# Reading a minibinder interface: an OmpA-like domain

The target is a bacterial OmpA-like domain-containing protein.

Target sequence: MQLASDVLFDFDKATLKPEALASLEKLATVIKGYPRAAITVEGHTDAKGNDVYNQSLSERRAQAVADWLAANAGVERGRLETRGWGRTRPAAPNAKPDGSDDQAGRAKNRRVEIVIHKGR

Starting minibinder: QEEEVVEEENGNYRIAMPYAFDAGSILEDLGLSPSREEEVAELMEEVYEEVVNDPRYRHLKRYWDKAPIIYERVKRRLQ

Predicted structure:
């Protein structure tokens, strides 16, 4: 099942946009299918900016999603862990083989990942 | 258009929820001082609202479809 997404956050902030509500409710519906599972929320940035800033932003964004789940989706806080990875765990290359910028890869790297640990 | 739900080999589900590029990306692309990050982030929010409310782009339902338009408008205003 694919979840549609729009802009989750205000730019350079961890404040969730109202437009993210539909995506977050779809996420909540998926999580409700696993009511005992531990949930890890992981924040990631692309390669732009500095490491300290990116680490902090990724941590704050992961926490914002986790807080929303706890407040609005009935997910007990004891089931939730958060982790920011900054730019250190790319899902796709940030640069093309010739060293030039890879905008498509960077777009894939700018994400919050939610891990549902089914093997509890 | 891509929240991806992936079942991993260990049985875990992983869901990726992408988000918009941030001001740091534009600052680096244009060679601008990092001290301008808040200024550029606010401009990005203004441009986002302009594009979302622009009838010419109403057919573009997802952020990913609007993103190049937003990026180019912000760049033009900073030049």
């Amino acid at each position: 099942m694919q979840l549609a997404s729009d802009v989750l956050f205000d730019f350079d902030k961890a404040t969730l946009k109202p437009e993210a509500l539909a995506s977050l409710e779809k996420l909540a519906t998926v999580i409700k299918g696993y009511p005992r599972a531990a949930i890890t929320v992981e924040g990631h940035t692309d390669a732009k900016g500095n490491d300290v800033y990116n680490q902090s932003l990724s941590e704050r964004r992961a926490q914002a999603v986790a807080d929303w789940l706890a407040a609005n989706a009935g997910v007990e806080r004891g089931r939730l862990e958060t982790r920011g990875w900054g730019r250190t765990r790319p899902a796709a290359p940030n640069a093309k083989p010739d060293g030039s910028d890879d905008q498509a890869g960077r777009a894939k790297n700018r994400r919050v990942e939610i891990v549902i640990h089914k093997g509890r | 258009q891509e929240e991806e739900v992936v079942e991993e080999e260990n049985g875990n589900y992983r869901i990726a929820m992408p988000y918009a590029f941030d001001a740091g990306s534009i600052l680096e692309d244009l060679g601008l001082s990092p001290s301008r990050e808040e200024e550029v982030a606010e401009l990005m929010e203004e441009v986002y609202e302009e594009v979302v409310n622009d009838p010419r782009y109403r057919h573009l339902k997802r952020y990913w479809d609007k993103a190049p338009i937003i990026y180019e408008r912000v760049k033009r205003r900073l030049q």

All structures and effects described here are computed predictions, plausible but not verified by measurement.

## 1. Met17Arg + Met44Val + Glu45Val

The predicted effect of Met17Arg + Met44Val + Glu45Val on affinity is severely detrimental. In the starting design, our first parent, binder Met17 lies among target Leu8, Leu24, Leu27 and Ile114, while binder Met44 and Glu45 touch target Phe11. The candidate has no reliable bound arrangement. Burying a charge in the hydrophobic patch is a plausible cause, though either valine could contribute.

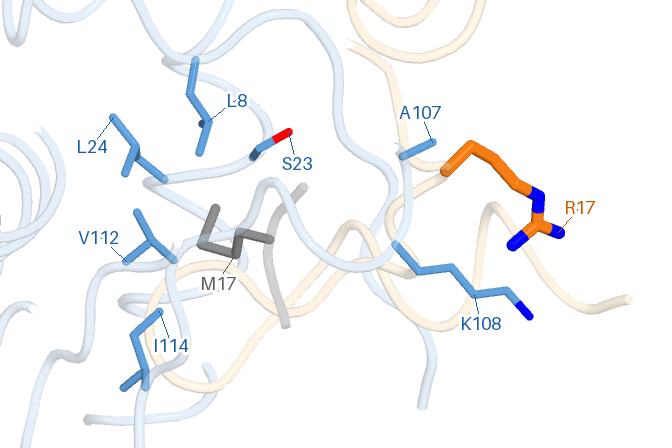
Met17Arg overlaid on the parent's pose near target Leu8, Leu24 and Ile114, with the old side chain gray, the new one orange and target residues blue. Here and below, any dashes link polar atoms that lie close in one sampled model; the text counts only contacts that most of the models share.

## 2. Asp29Glu

Asp29Glu is predicted to leave the design a much weaker binder. Asp29, in the binder's first helix, forms a salt bridge with target Lys48 and lies near target Asp101. Glutamate keeps the charge and adds just one methylene, yet the model can no longer place the binder confidently. The contacts do not explain so large a loss.

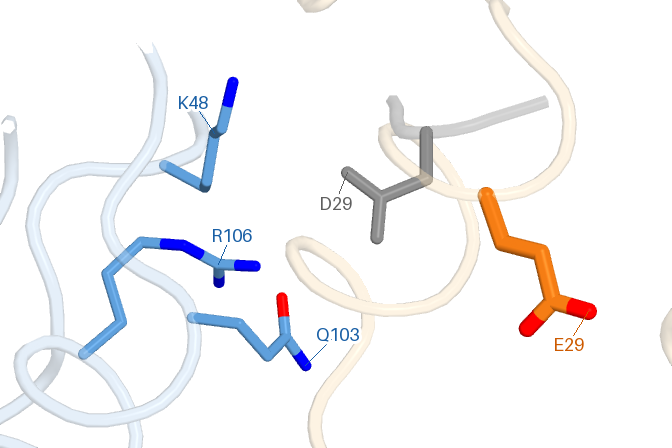
Asp29Glu beside target Lys48, Gln103 and Arg106.

## 3. Glu37Arg

The model suggests that Glu37Arg leaves affinity much higher than before. Glu37, in the binder's second helix, hydrogen-bonds to target Tyr53 but presses a negative charge against target Asp12. Arginine still touches the tyrosine and removes that repulsion, which probably explains the gain. Binder Pro18 also acquires a backbone hydrogen bond with target Leu8. This candidate becomes the parent.

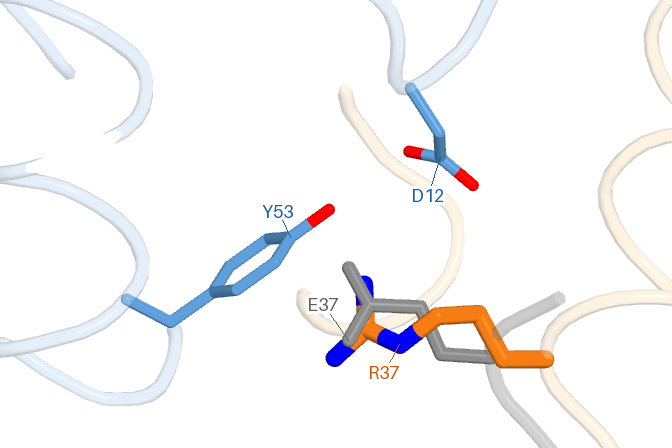
Glu37Arg with target Asp12 and Tyr53.

## 4. Ile15His

Per the model, binding after Ile15His moves sharply downward from the parent's. Ile15, in the binder's second strand, pairs its backbone with target Ile114 and rests its side chain on target Leu27. With histidine, no dependable complex emerges. A polar ring probably suits this hydrophobic surface poorly.

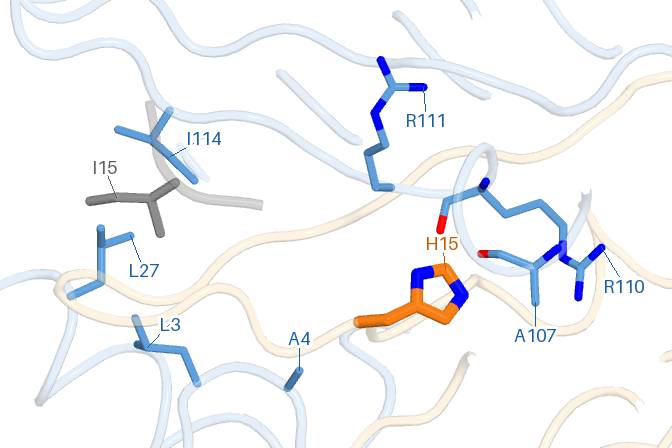
Ile15His overlaid on the parent's pose, with target Leu3, Leu27 and Ile114.

## 5. Tyr19Thr

Tyr19Thr is computed to be unfavorable for binding. From a binder loop, the tyrosine reaches target Phe9, His44, Arg61, Arg110 and Arg111, and hydrogen-bonds to the histidine's backbone. Threonine keeps most of these neighbors and adds backbone hydrogen bonds, but loses target His44. The new bonds apparently cannot replace the ring's bulk and reach.

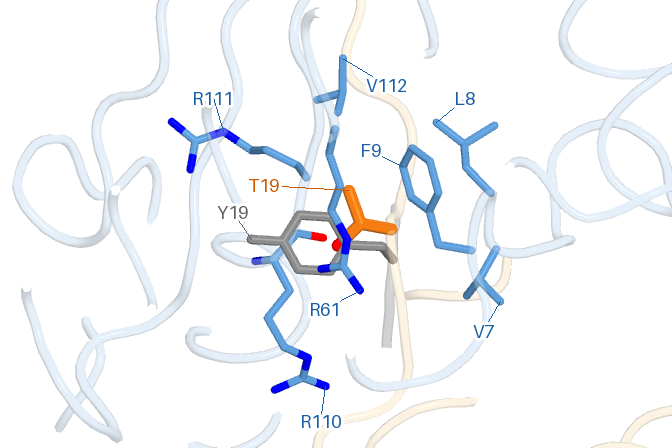
Tyr19Thr among target Phe9, Arg61, Arg110 and Arg111.

## 6. Glu4Asp + Ile15Glu + Pro18Tyr

The expected effect of Glu4Asp + Ile15Glu + Pro18Tyr on affinity is strongly detrimental. The parent's Glu4 and Pro18 both touch target Ala4, and its Ile15 meets target Leu27. The candidate cannot be positioned reliably. A carboxylate at hydrophobic position 15 is the leading suspect, given candidate 4, but it is not tested alone.

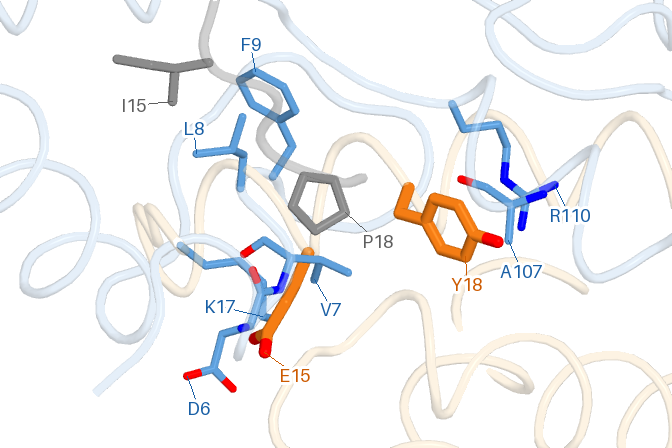
Pro18Tyr and Ile15Glu overlaid on the parent's pose, with target Asp6, Val7, Leu8 and Arg110.

## 7. Pro34Glu + Val52Lys

Pro34Glu + Val52Lys leaves the design a stronger binder in the model. Neither original residue has a lasting contact with the target. Lys52, in the binder's second helix, now forms a salt bridge with target Glu19, while binder Glu34 only grazes target Asn50 from a loop. The charge pair is the likelier contributor, although the two effects are not separated. Both substitutions pass into the parent.

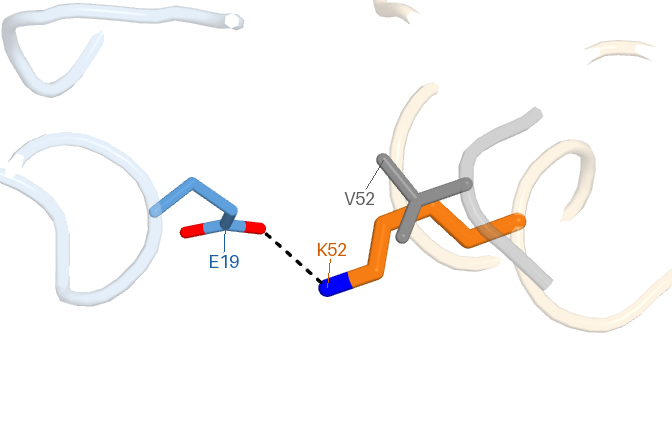
Val52Lys beside target Glu19, with the old binder overlaid on the new pose.

## 8. Ala16Lys + Glu28Ser

The model suggests that Ala16Lys + Glu28Ser leaves affinity about where it was. The lysine lies against target Glu113, which alanine only brushes. The serine keeps a hydrogen bond to the backbone of target Gly49 but gives up a salt bridge with target Lys48. These changes may cancel, or each may matter little. The parent is retained.

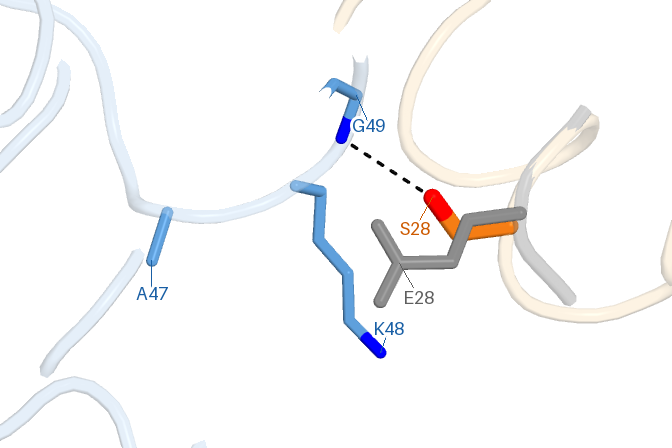
Glu28Ser next to target Ala47, Lys48 and Gly49.

## 9. Glu3Tyr + Ser25Asp

Per the model, binding after Glu3Tyr + Ser25Asp moves neither up nor down appreciably. Both positions make only glancing contacts in the parent. Binder Tyr3 adds hydrogen bonds with target Ser23 and the backbone of target Leu3. Binder Asp25 pairs with target Arg106 but approaches target Asp46, so repulsion may offset the gains. Neither substitution is kept.

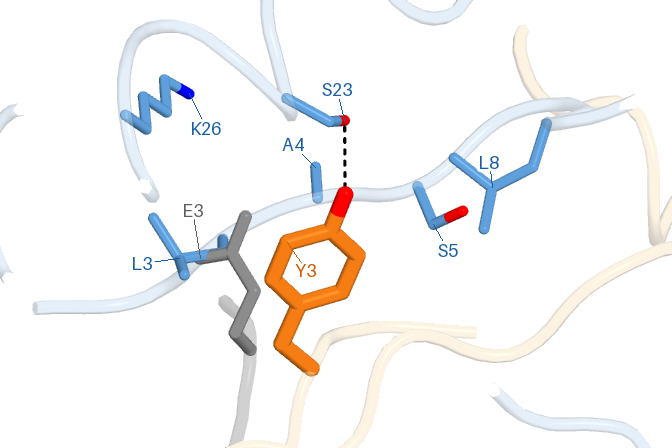
Glu3Tyr near target Leu3, Ser5 and Ser23.

## 10. Pro18Tyr

Pro18Tyr is predicted to be neutral for binding, and the parent stands. Proline here only skims the target. Tyrosine leans on target Lys108 and Arg111, while binder Tyr19 loses contact with target Val112. This tolerance suggests that the other substitutions drive the loss in candidate 6.

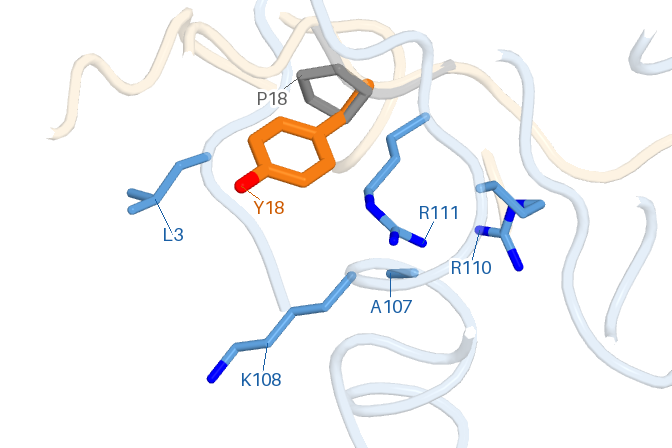
Pro18Tyr with target Lys108, Arg110 and Arg111.

## 11. Ala16Glu + Tyr19Arg + Tyr63Phe

The modelled effect of Ala16Glu + Tyr19Arg + Tyr63Phe on affinity is highly detrimental. No trustworthy complex results, so we reason from the parent. Arginine at binder position 19 would face target Arg61, Arg110 and Arg111, and glutamate at 16 would approach target Glu113. Either could cause repulsion. Binder position 63, against target Asp6, Val7 and Phe11, loses only a hydroxyl, but its share is unknown.

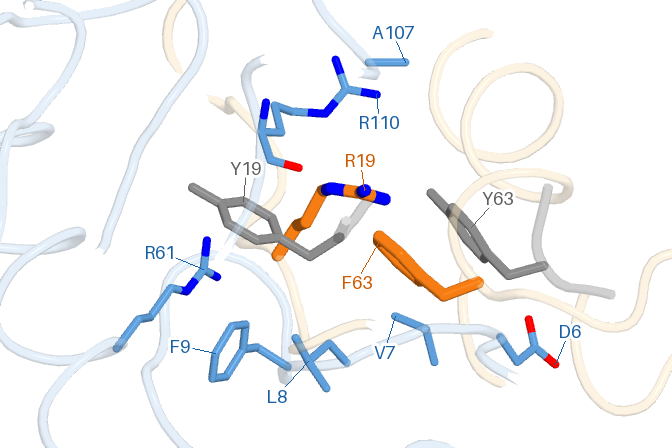
Tyr19Arg and Tyr63Phe overlaid on the parent's pose, with target Asp6, Val7, Arg61 and Arg110.

## 12. Ala16Leu + Ala41Gln + Glu45Val

Ala16Leu + Ala41Gln + Glu45Val is expected to leave the design a far weaker binder. Valine preserves contact with target Phe11 but loses glutamate's hydrogen bond to that residue's backbone and its salt bridge with target Lys17. Glutamine trades alanine's contact with target Phe11 for a hydrogen bond to target Asp12, and leucine touches target Glu113. A poorer fit of the binder's second helix around the phenylalanine may be responsible.

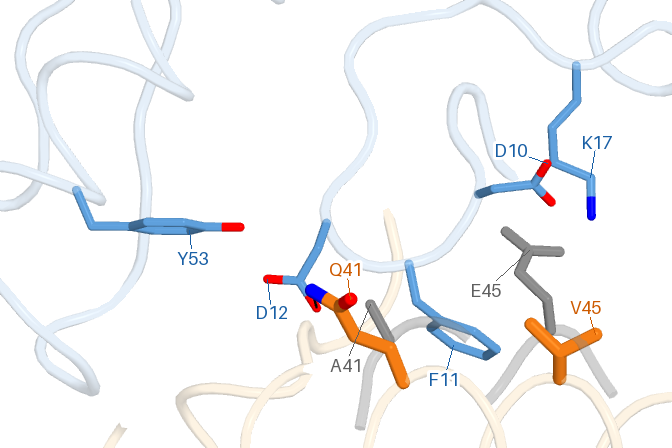
Glu45Val and Ala41Gln facing target Asp10, Phe11, Asp12 and Lys17.

## 13. Phe21Asp + Glu28Tyr + Trp64Ser

The model suggests that Phe21Asp + Glu28Tyr + Trp64Ser raises affinity. Binder Phe21 simply rests on target Arg110, whereas aspartate in this loop forms salt bridges with target Arg106 and Arg110, despite nearby target Asp46. In the binder's third helix, Ser64 replaces a scarcely engaged tryptophan and hydrogen-bonds to target Asp6.

Binder Tyr28 still touches target Lys48, but the salt bridges to that lysine from binder positions 28 and 29 disappear. The new polar contacts seem to outweigh those losses, and all three substitutions join the parent.

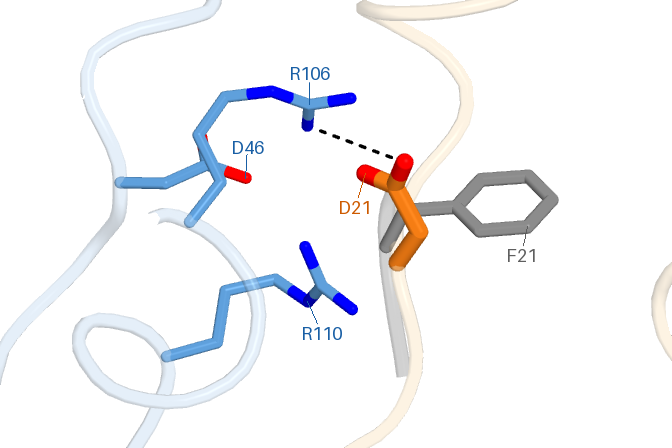
Phe21Asp with target Asp46, Arg106 and Arg110.

## 14. Pro18Ser

Per the model, binding after Pro18Ser stays level with the parent's. Like proline, serine only brushes target Leu8, Arg110 and their neighbors. Together with candidate 10, this suggests that the side chain contributes little. Proline stays.

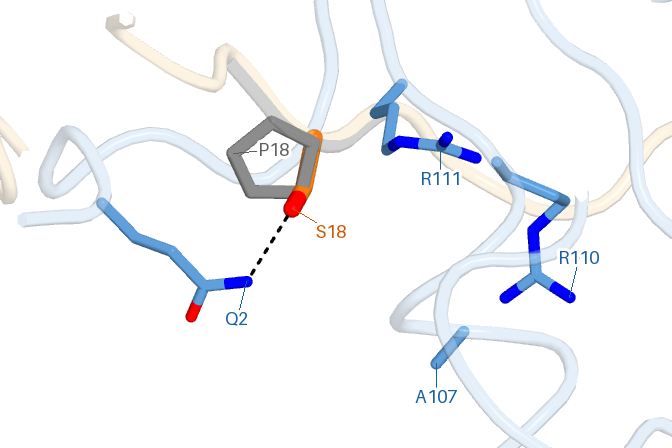
Pro18Ser near target Ala107, Arg110 and Arg111.

## 15. Asn12Thr + Ala20Gly

Asn12Thr + Ala20Gly comes out neutral for predicted binding. Threonine stays against target Val115 and His117 but lacks asparagine's hydrogen bonds to that histidine and the backbone of target Lys118. Glycine exchanges contact with target Val7 for backbone hydrogen bonds to target Asp6 and Arg110. Gains and losses may balance, and the parent is unchanged.

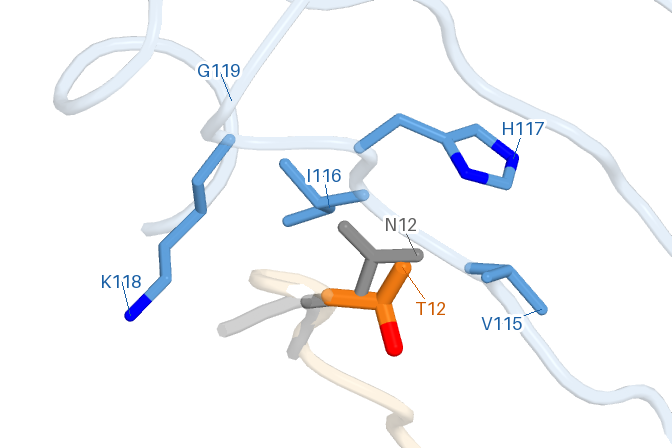
Asn12Thr alongside target Val115, His117 and Lys118.

## 16. Tyr13Met + Glu45Asp

The computed effect of Tyr13Met + Glu45Asp on affinity is detrimental. Methionine keeps the backbone pairing with target Ile116 and contact with target Tyr34, but no longer touches target Lys118. Aspartate retains all of glutamate's partners, including target Lys17. The missing ring or the shorter acid may fit less well, but the contacts do not settle which.

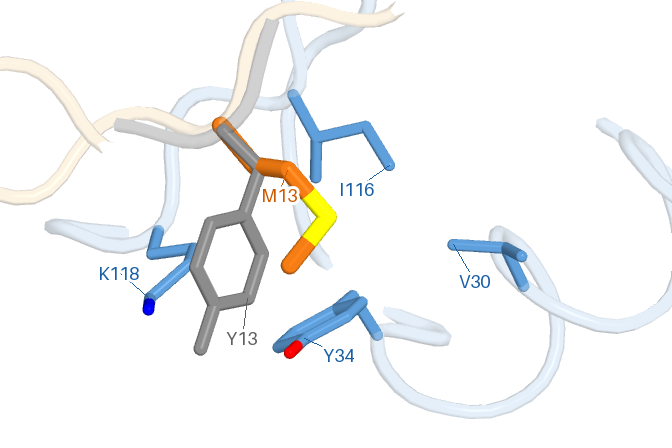
Tyr13Met among target Val30, Tyr34, Ile116 and Lys118.

## 17. Ile15Asn + Pro18Gly + Arg37Gly

Ile15Asn + Pro18Gly + Arg37Gly is predicted to leave a much weaker binder, with no well-defined placement on the target. Asparagine puts a polar group where isoleucine now meets target Val30. Removing binder Arg37 sacrifices contact with target Tyr53 and the salt bridge it makes with target Asp12 in this parent. The glycines may also loosen the strand and helix.

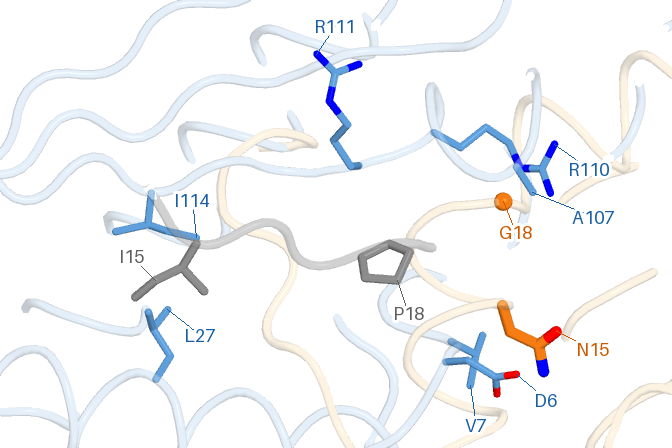
Ile15Asn and Pro18Gly overlaid on the parent's pose, with target Leu27, Arg110 and Ile114.

## 18. Ala20Met + Tyr63Lys

Ala20Met + Tyr63Lys is modelled as very unfavorable for binding. Methionine extends alanine's contact with target Val7 to target Phe11. Lysine, like tyrosine, touches both, and it pairs with target Asp10, but it brings positive charge near target Lys17. Binder Glu45 loses its salt bridge to that residue, and binder Tyr19 loses target Leu8 and Val112. Crowding, repulsion or both may be disturbing established contacts.

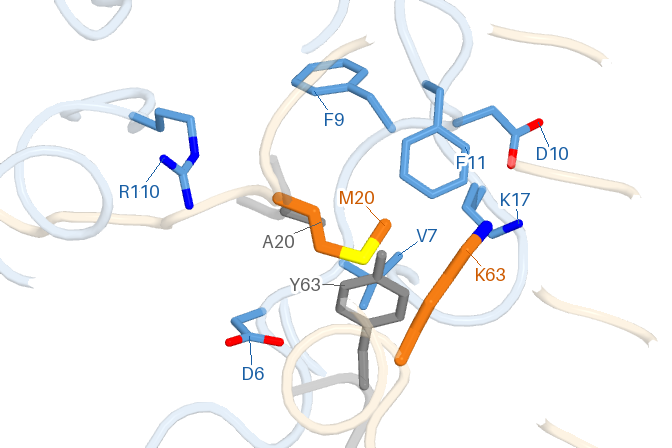
Tyr63Lys and Ala20Met with target Val7, Asp10, Phe11 and Lys17.

## What the predictions favor

Candidate 13 ranks best, with predicted binding far stronger than the start. It carries Phe21Asp + Glu28Tyr + Pro34Glu + Glu37Arg + Val52Lys + Trp64Ser.

Final sequence: QEEEVVEEENGNYRIAMPYADDAGSILYDLGLSESRREEVAELMEEVYEEVKNDPRYRHLKRYSDKAPIIYERVKRRLQ

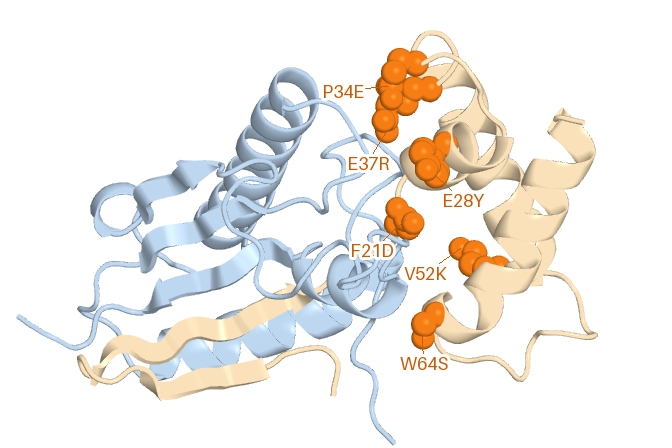
The final complex, with the target pale blue, the binder pale orange and side chains that differ from the start as orange spheres.

The predictions favor a binder strand paired with target Val112 to Ile116, carrying hydrophobic side chains at 15 and 17 and probably an aromatic at 13, followed by tyrosine at 19. Position 18 is more permissive. Around target Phe11, they favor keeping binder Ala41, Met44, Glu45 and Tyr63, although none is varied alone.

Charges should complement their neighbors. The clearest case is binder Arg37 near target Asp12. With support only from combined substitutions, the model also favors aspartate at 21 facing target Arg106 and Arg110, lysine at 52 facing target Glu19, and serine at 64 beside target Asp6.

The predictions argue against polar residues at binder position 15, threonine at 19 and glutamate at 29 or 37, and less certainly against positive charge at 17, 19 or 63 and bulk at 20. Added contacts are not expected to help if they disrupt the fit of the central strand, its adjoining loop or the helices around target Phe11.